The target is a HIT domain-containing protein.

Target sequence: MSPSDPQCLFCKIVEGKIPSRKVYEDEEILAFHDIHPWAPVHFLMIPKAHIPSMAQVEPQHAALLGRLMTLAPRLALQEGCNPYPAGGFRMVVNTGAEGGQEVPHLHVHVMGGPRPWLKG

Starting nanobody, numbered sequentially rather than by an antibody scheme: QWQLVESGGGLVQAGGSLRLSCTASGFTVREQLMAWYRQTAGNEREWVAFIVGDPPPEYAKSVKGRFTISRDNAKNTVYLQMNSLKPEDTAVYYCATLDYYDLYDGELHWGQGTPVTVSS

Structure prediction before any mutation:
């Protein structure tokens, strides 16, 4: 397994030092509910390995990220998003300060249910 | 100045019950992840129960069914009801919250701790 960062909030969650409401866990991926949800369904999907952001993704991460992307629809349904096409979910990856990233550990927001955002 | 003050610890016989309290100041317990941790001699602190928002609380496997975390928003207080206590529950119990505004280092805010001793 890749090294963790002892100062990283999400690394502490992966290690079980900070509790989380888990959605899914395997050897490489952890998913857990956001503590300040923006939508009725709002969870994060992270690699367990400490990758600081999308900007530090390298070719060896392709299989991991592919697995994450294909897992997300299953977890969205599991957590209460309605099926395509009447329902759905949004996936967001914030990168860097100007992209709105608050935790320097790569994470994908999965959000759904009746959406809180309006076109505007 | 976030503060957490625990009370209610003491000596109790195995099979007995004890109720711990944690009164918060500087923030609202309803808006934060609130957790109880415990620390046995020579070991790191481990979470045993937590509550965040409206979803049901979650428990460590070792205490599930025996411990109940609850919250009184009017008193800004979190409780841990400990039933069917065992000698292995002997520990210093800490109330903790996660500082959302300090996301990069993932630091918990701790109370002073309240010792619990369960005699056989």
């Amino acid at each position: 397994m890749s090294p963790s960062d002892p100062q990283c909030l999400f690394c502490k969650i992966v290690e079980g030092k900070i509790p989380s409401r888990k959605v899914y866990e395997d050897e490489e991926i952890l998913a857990f509910h956001d503590i300040h949800p923006w939508a009725p369904v709002h969870f994060l999907m992270i690699p367990k390995a400490h990758i600081p952001s999308m900007a530090q993704v390298e070719p060896q991460h392709a299989a991991l990220l592919g697995r994450l992307m294909t897992l997300a629809p299953r977890l969205a349904l599991q957590e209460g998003c309605n099926p395509y096409p009447a329902g759905g979910f949004r996936m967001v990856v914030n990168t860097g300060a100007e992209g709105g990233q608050e935790v320097p550990h790569l994470h994908v927001h999965v959000m759904g249910g009746p959406r809180p955002w309006l076109k505007g | 100045q976030w503060q957490l003050v625990e009370s209610g610890g003491g000596l109790v016989q195995a099979g007995g019950s004890l109720r711990l309290s944690c009164t918060a100041s500087g923030f609202t317990v309803r808006e934060q992840l609130m957790a109880w941790y415990r620390q046995t001699a020579g070991n790191e602190r481990e979470w045993v129960a937590f509550i965040v928002g409206d979803p049901p609380p979650e428990y460590a496997k070792s205490v599930k069914g025996r411990f109940t975390i609850s919250r009184d928003n009017a008193k800004n207080t979190v409780y841990l009801q400990m039933n069917s206590l065992k000698p292995e529950d002997t520990a210093v119990y800490y109330c903790a919250t996660l500082d959302y505004y300090d996301l990069y280092d993932g630091e918990l805010h701790w109370g002073q701790g309240t010792p619990v001793t369960v005699s056989s």

All structures and binding outcomes here were predicted by computer, and none was measured in an assay.

Round 1 made two substitutions in the nanobody, E31Q in CDR1 and L108M in CDR3. E31 had grazed target H36, and L108 had rested against target I18. The double variant was predicted to perform worse than its parent, the starting design, which was kept. It could not be placed reliably on the target, so neither the responsible substitution nor the reason was clear.

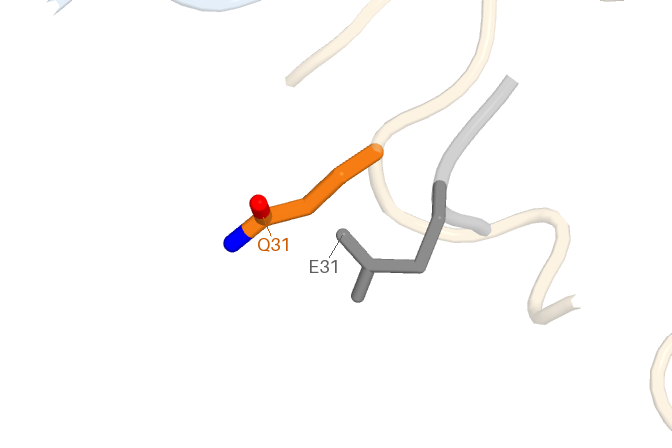
E31Q, with the old side chain gray and the new one orange; target residues, blue in close-ups, are too distant to appear here. Each close-up shows one of several predicted models, with close polar atoms joined by dashes; the description keeps to bonds found in a majority of the models.

Round 2 combined L33Y in CDR1 with F50V and P55D in CDR2. L33 had brushed target P19 and I35, F50 had covered target P19, S20 and R21, and P55 had leaned on that same arginine. The variant was modelled as a far weaker binder, with no dependable pose. Valine may have been too small to replace the ring, though the other changes could also have hurt.

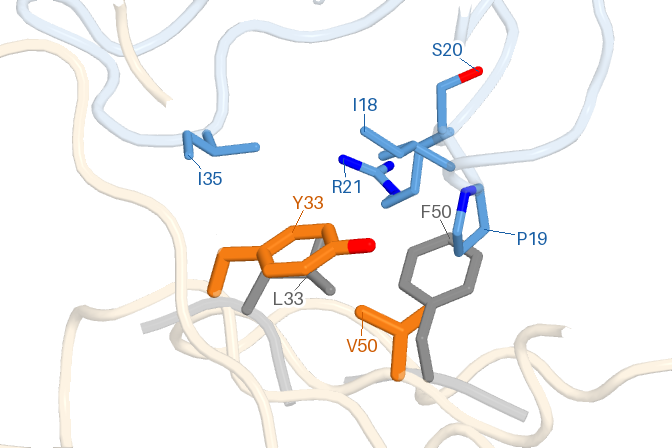
F50V and L33Y beside target I18, P19, S20, R21 and I35.

Round 3 tried G106M in CDR3, where the glycine backbone had hydrogen-bonded to target K12. Given this substitution, the nanobody was expected to bind far worse, and no convincing complex emerged. Glycine fits tight spaces and allows backbone angles that other residues find costly, so methionine may have crowded the site or distorted the loop.

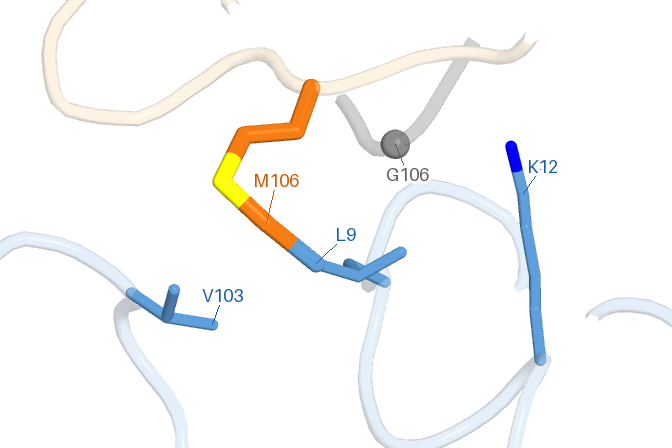
G106M with target L9, K12 and V103.

Round 4 brought together F50Q, L98M and Y100E. F50 had lain across target P19 to R21, while in CDR3, L98 had met target L9 and Y100 had met target I35 and H36. The predicted interaction was badly undermined. There was no trustworthy structure to inspect, but trading two aromatic rings for polar side chains plausibly removed important packing.

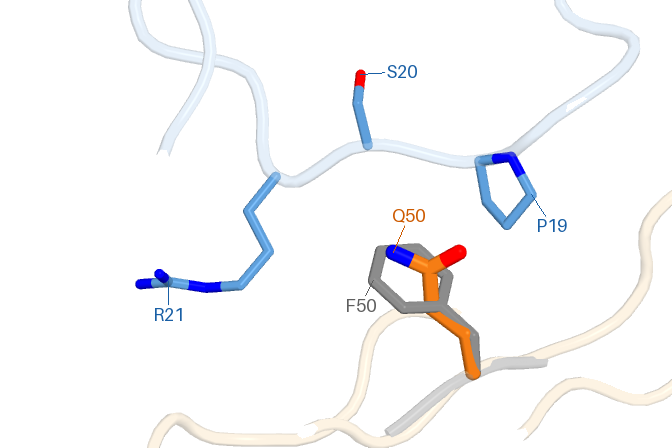
F50Q, overlaid on the parent's pose, with target P19, S20 and R21.

Round 5 tested E58S, Y100V and G106R. E58 in CDR2 had sat against target R21, Y100 against target I35 and H36, and G106 had bonded through its backbone to target K12. This form performed far worse than the parent in the prediction, and its placement was uncertain. Losing the glycine was a reasonable suspect after round 3, especially with a positive charge introduced near a lysine.

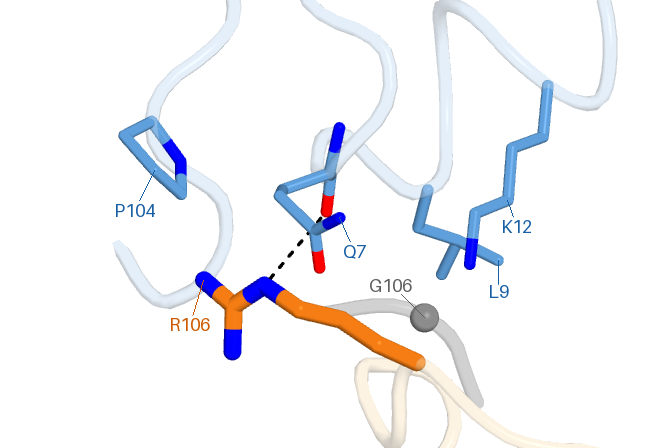
G106R with target Q7, L9, K12 and P104.

Round 6 introduced F50R, Y100H and L103I. The two aromatics had contacted the target's P19 to R21 stretch and its I35/H36 pair, respectively, and L103 in CDR3 had touched target V103. The variant came out as a much weaker predicted binder, without a settled pose. An arginine facing target R21 could have been repelled, but its effect was not isolated.

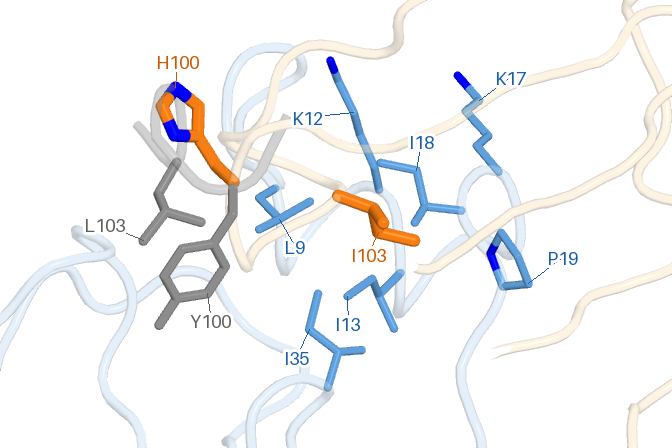
L103I and Y100H on the parent's pose, with target residues including L9, I18, P19 and I35.

Round 7 made the single substitution Y100I, replacing the ring that lay against target I35 and H36. With it, the nanobody was expected to bind better, and this variant became the parent. I100 kept both contacts and added a hydrogen bond from its backbone to target H36. Meanwhile, binder Y104 lost its hydrogen bond to the target's Q101 backbone and its packing against target E102. The smaller hydrophobic side chain may have let the main chain settle closer to H36.

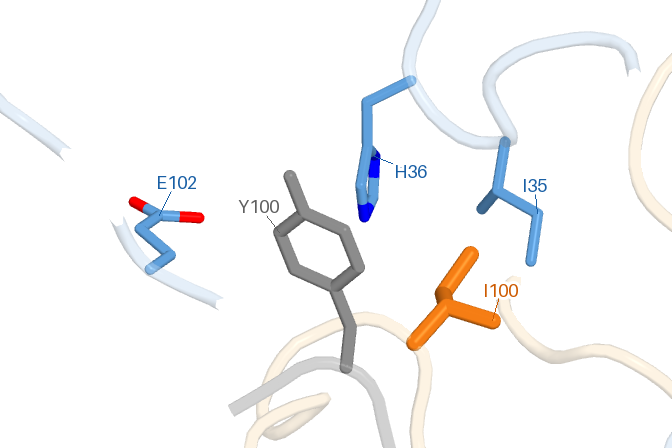
Y100I with target I35, H36 and E102.

Round 8 tried L33R, at a position that had only skimmed target P19 and I35. The substitution severely undermined the modelled interaction and left no reliable pose. A long, charged side chain was probably hard to accommodate beside those nonpolar residues, however little the leucine had touched them.

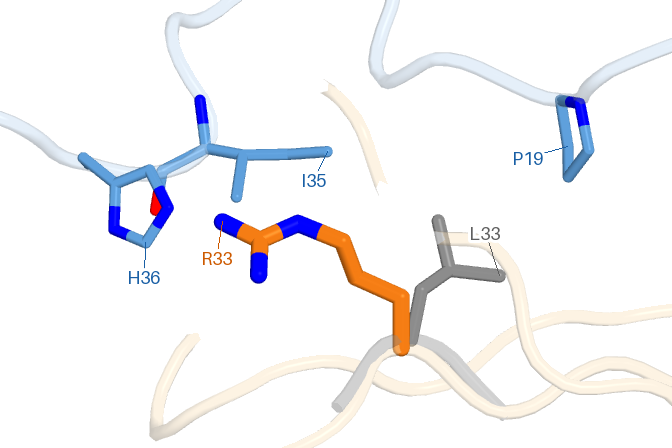
L33R, superimposed on the parent's pose, with target P19, I35 and H36.

Round 9 paired P55Q with E107N. P55 had rested on target R21, and E107 in CDR3 had formed a salt bridge with target K12. Predicted performance was on a par with the parent, so neither was carried forward. Q55 kept the packing and hydrogen-bonded to target R21 and the backbone of target D34, while N107 held K12 by a hydrogen bond. The added bonds may have offset the lost charge pair, or both changes may have mattered little.

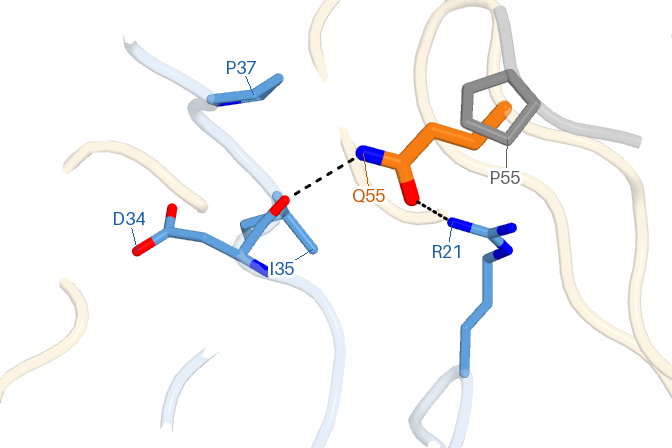
P55Q with target R21, D34, I35 and P37.

Round 10 tested F50L alone, changing the residue that spanned target P19, S20 and R21. The result was a far weaker binder in the calculation, with no credible placement. Since leucine is also hydrophobic, the site seemed to need the breadth or flatness of the ring.

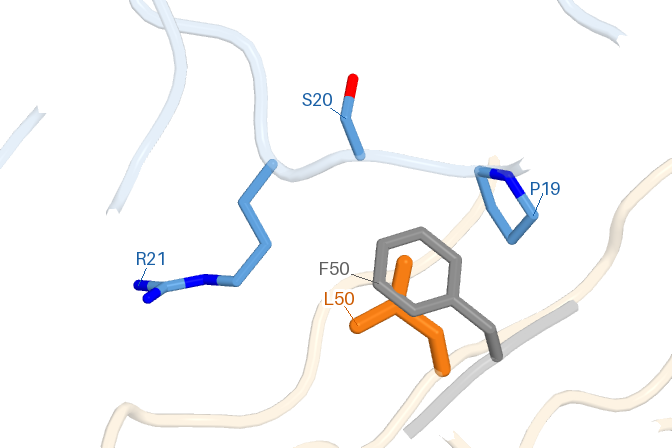
F50L with target P19, S20 and R21.

Round 11 made I100L, where isoleucine had packed against target I35 and H36 and bonded to the latter through its backbone. The nanobody was expected to bind about as well as before, and I100 stayed. Leucine reproduced all of those contacts, suggesting that the exact branching of the side chain was unimportant here.

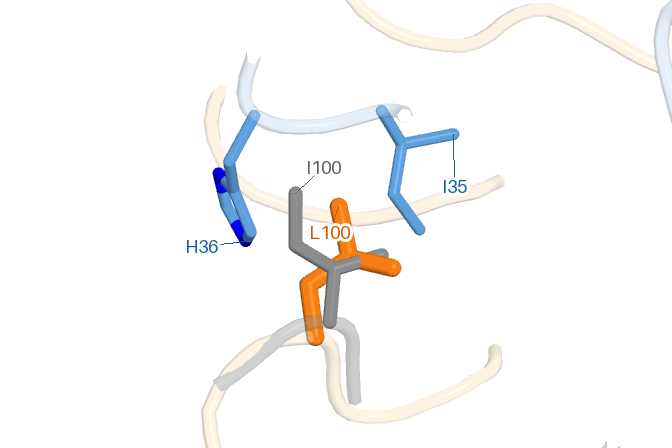
I100L with target I35 and H36.

Round 12 put Y101R and Y104R into CDR3. Y101 had lain against target H36, and Y104 against target P104. Together they reinforced the predicted interaction, giving a new parent. R101 made no lasting contact, R104 only grazed target Q7, E102 and P104, and binder E31 gained a backbone hydrogen bond to target H36. A positive charge near target E102 might have helped, but these sparse contacts did not fully explain the gain.

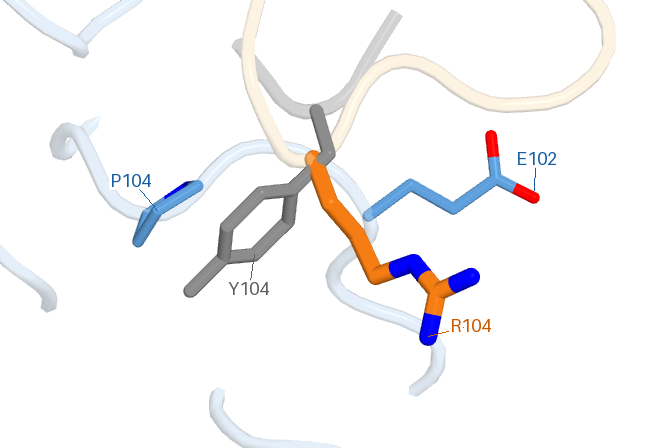
Y104R with target E102 and P104.

Round 13 combined the reversion R101Y with R104K and D105S. R101 had lacked a steady partner, R104 had brushed target Q7, E102 and P104, and the D105 backbone had hydrogen-bonded to target K12. This form was computed to outperform the parent and replaced it.

Y101 again packed against target H36, while K104 lightly touched target Q7 and E102, and S105 target Q7 and K12. Elsewhere in the binder, L98 gained contact with target I18, and the backbone hydrogen bond to target H36 now came from I100 instead of E31. Better seating of CDR3 was a plausible cause, though no single substitution could take the credit.

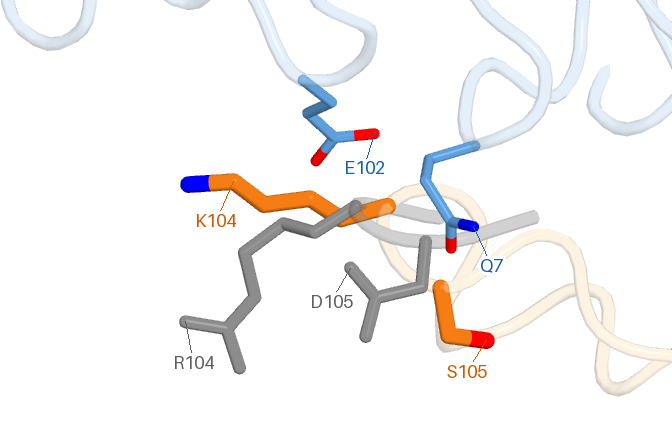
R104K and D105S with target Q7 and E102.

Round 14 tried P55Y and L108T, whose original residues had leaned on target R21 and I18, respectively. The variant was a far weaker predicted binder and had no well-defined pose. Threonine would offer I18 less nonpolar surface, and tyrosine might have been too bulky at 55. Either could have been responsible.

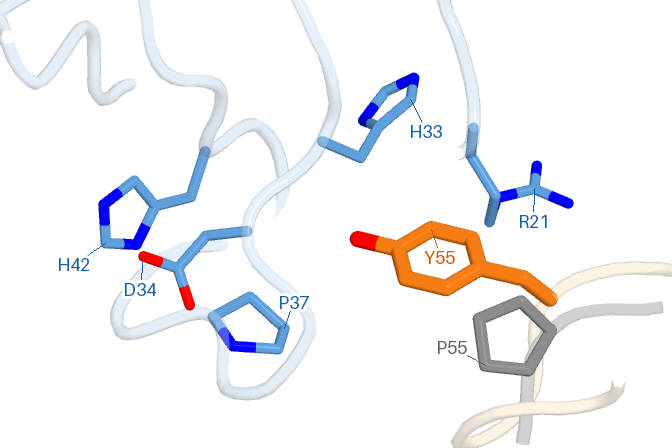
P55Y with target R21, H33, D34, P37 and H42.

Round 15 made L33I, at the leucine lightly touching target P19 and I35. With this substitution, binding was expected to be far worse. I33 grazed only P19, and binder L98 lost its contact with target I18. Those changes were modest for so large a drop. Taken with the arginine and tyrosine variants, they suggested that leucine's shape helped position the surrounding loops.

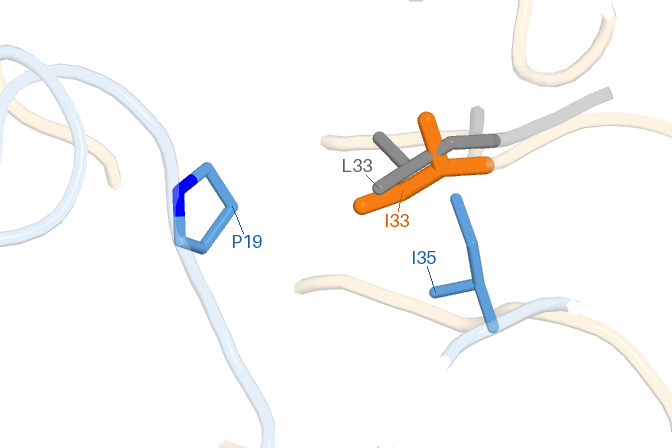
L33I with target P19 and I35.

Round 16 applied F50L to the current parent, in which the ring still covered target P19, S20 and R21. The computed interaction was again greatly weakened. This time a pose was available, showing leucine against P19 and S20 but no longer against R21. That supported the idea that position 50 needed to span all three.

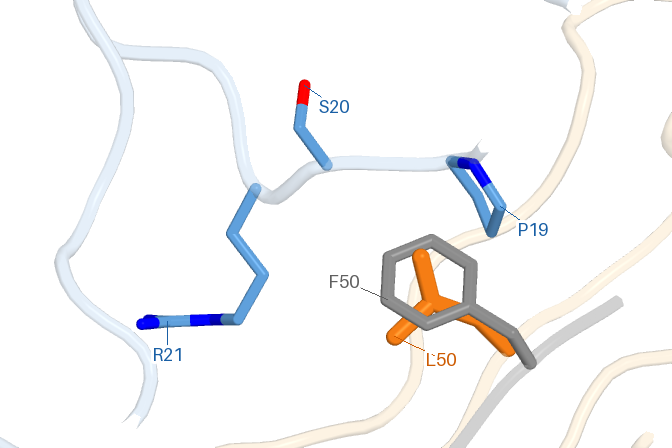
F50L in this parent, with target P19, S20 and R21.

Round 17 paired P55G with S105N. P55 had contacted target R21, and S105 had skimmed target Q7 and K12. The variant performed about level with the parent in the prediction and was not adopted. G55 made no steady contact, but neighbouring binder P56 took up packing against R21, perhaps compensating. N105 kept the same light contacts as serine.

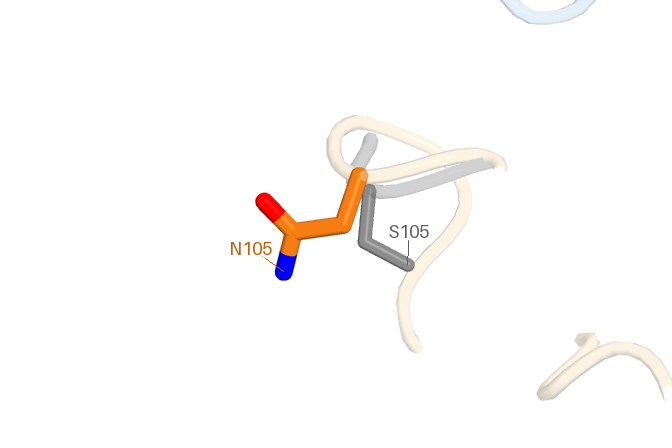
S105N, with no target residue near enough to be drawn.

Round 18 tested S105E at that serine bordering target Q7 and K12. The variant was modelled as the weaker binder, and E105 retained only a glancing contact with K12. It formed no salt bridge, so the extra charge may have carried a cost without any return. That reading also fitted the earlier variants with neutral serine or asparagine in place of the original aspartate.

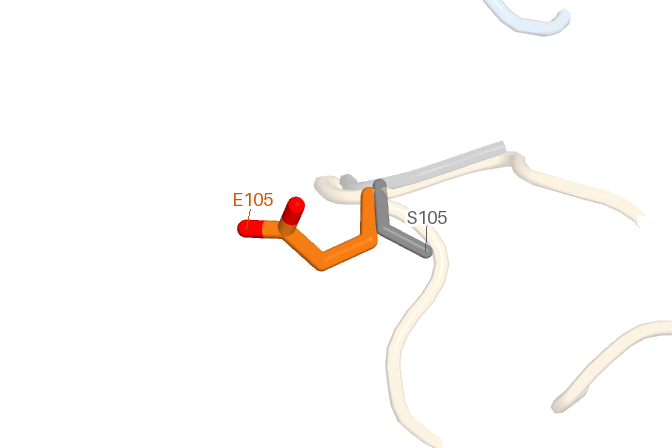
S105E, with no target residue within drawing distance.

Round 19 combined I100P, G106R and E107F. I100 had engaged target I35 and H36, while G106 and E107 had held target K12 by a backbone hydrogen bond and a salt bridge. Given all three, the nanobody was expected to bind far worse, and no reliable complex was obtained. Proline lacks a backbone NH and phenylalanine cannot form a salt bridge, so both anchoring points may have suffered, on top of the loss of glycine.

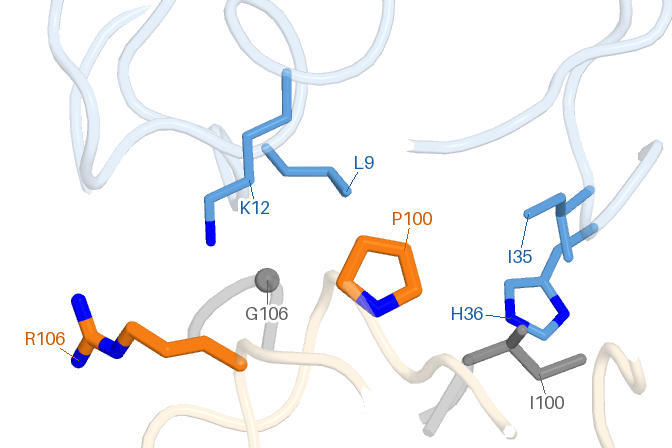
I100P and G106R, laid onto the parent's pose, with target L9, K12, I35 and H36.

The best of the series was the round 13 design, which differed from the start by Y100I, Y104K and D105S. It was predicted to bind far better than the starting nanobody, and its interface was modelled with confidence.

Final sequence: QWQLVESGGGLVQAGGSLRLSCTASGFTVREQLMAWYRQTAGNEREWVAFIVGDPPPEYAKSVKGRFTISRDNAKNTVYLQMNSLKPEDTAVYYCATLDIYDLKSGELHWGQGTPVTVSS

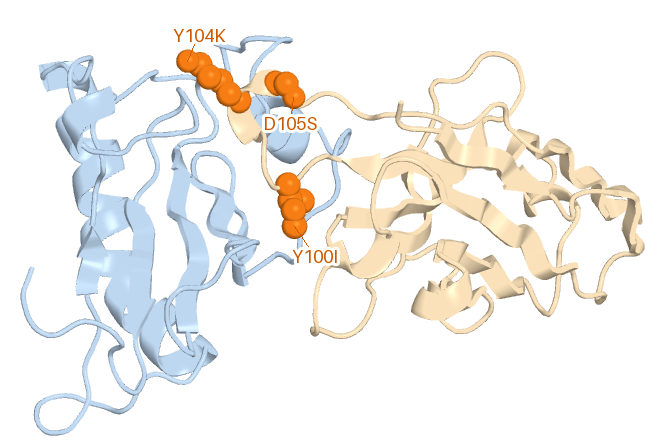
The whole final complex, with the target pale blue, the nanobody pale orange and the side chains that differ from the start as orange spheres.

Along the target's K17 to R21 loop, the predictions favored broad hydrophobic coverage, above all from phenylalanine at binder position 50. In the final model, binder L98 and L108 covered target I18, and binder E58 formed a salt bridge with target R21. Framework Y37 bonded to the target's K17 backbone and framework W47 rested on target P19, though neither was varied. Binder position 55 accepted glutamine or glycine within paired substitutions.

At target I35 and H36, the preference was for isoleucine or leucine at binder position 100, with its backbone free to hydrogen-bond and Y101 alongside. On the target helix, binder L103 met target L9, while binder G106 and E107 held target K12, with asparagine tolerated at 107 in one pairing. A basic residue at 104 and a small neutral one at 105 looked favorable, mostly on the evidence of combined substitutions.

The clearest things to avoid, by these predictions, were shrinking F50, replacing G106 and altering L33, even to isoleucine. Glutamate at 105 carried a smaller penalty, and both variants that changed L108 fared poorly, although neither tested it alone.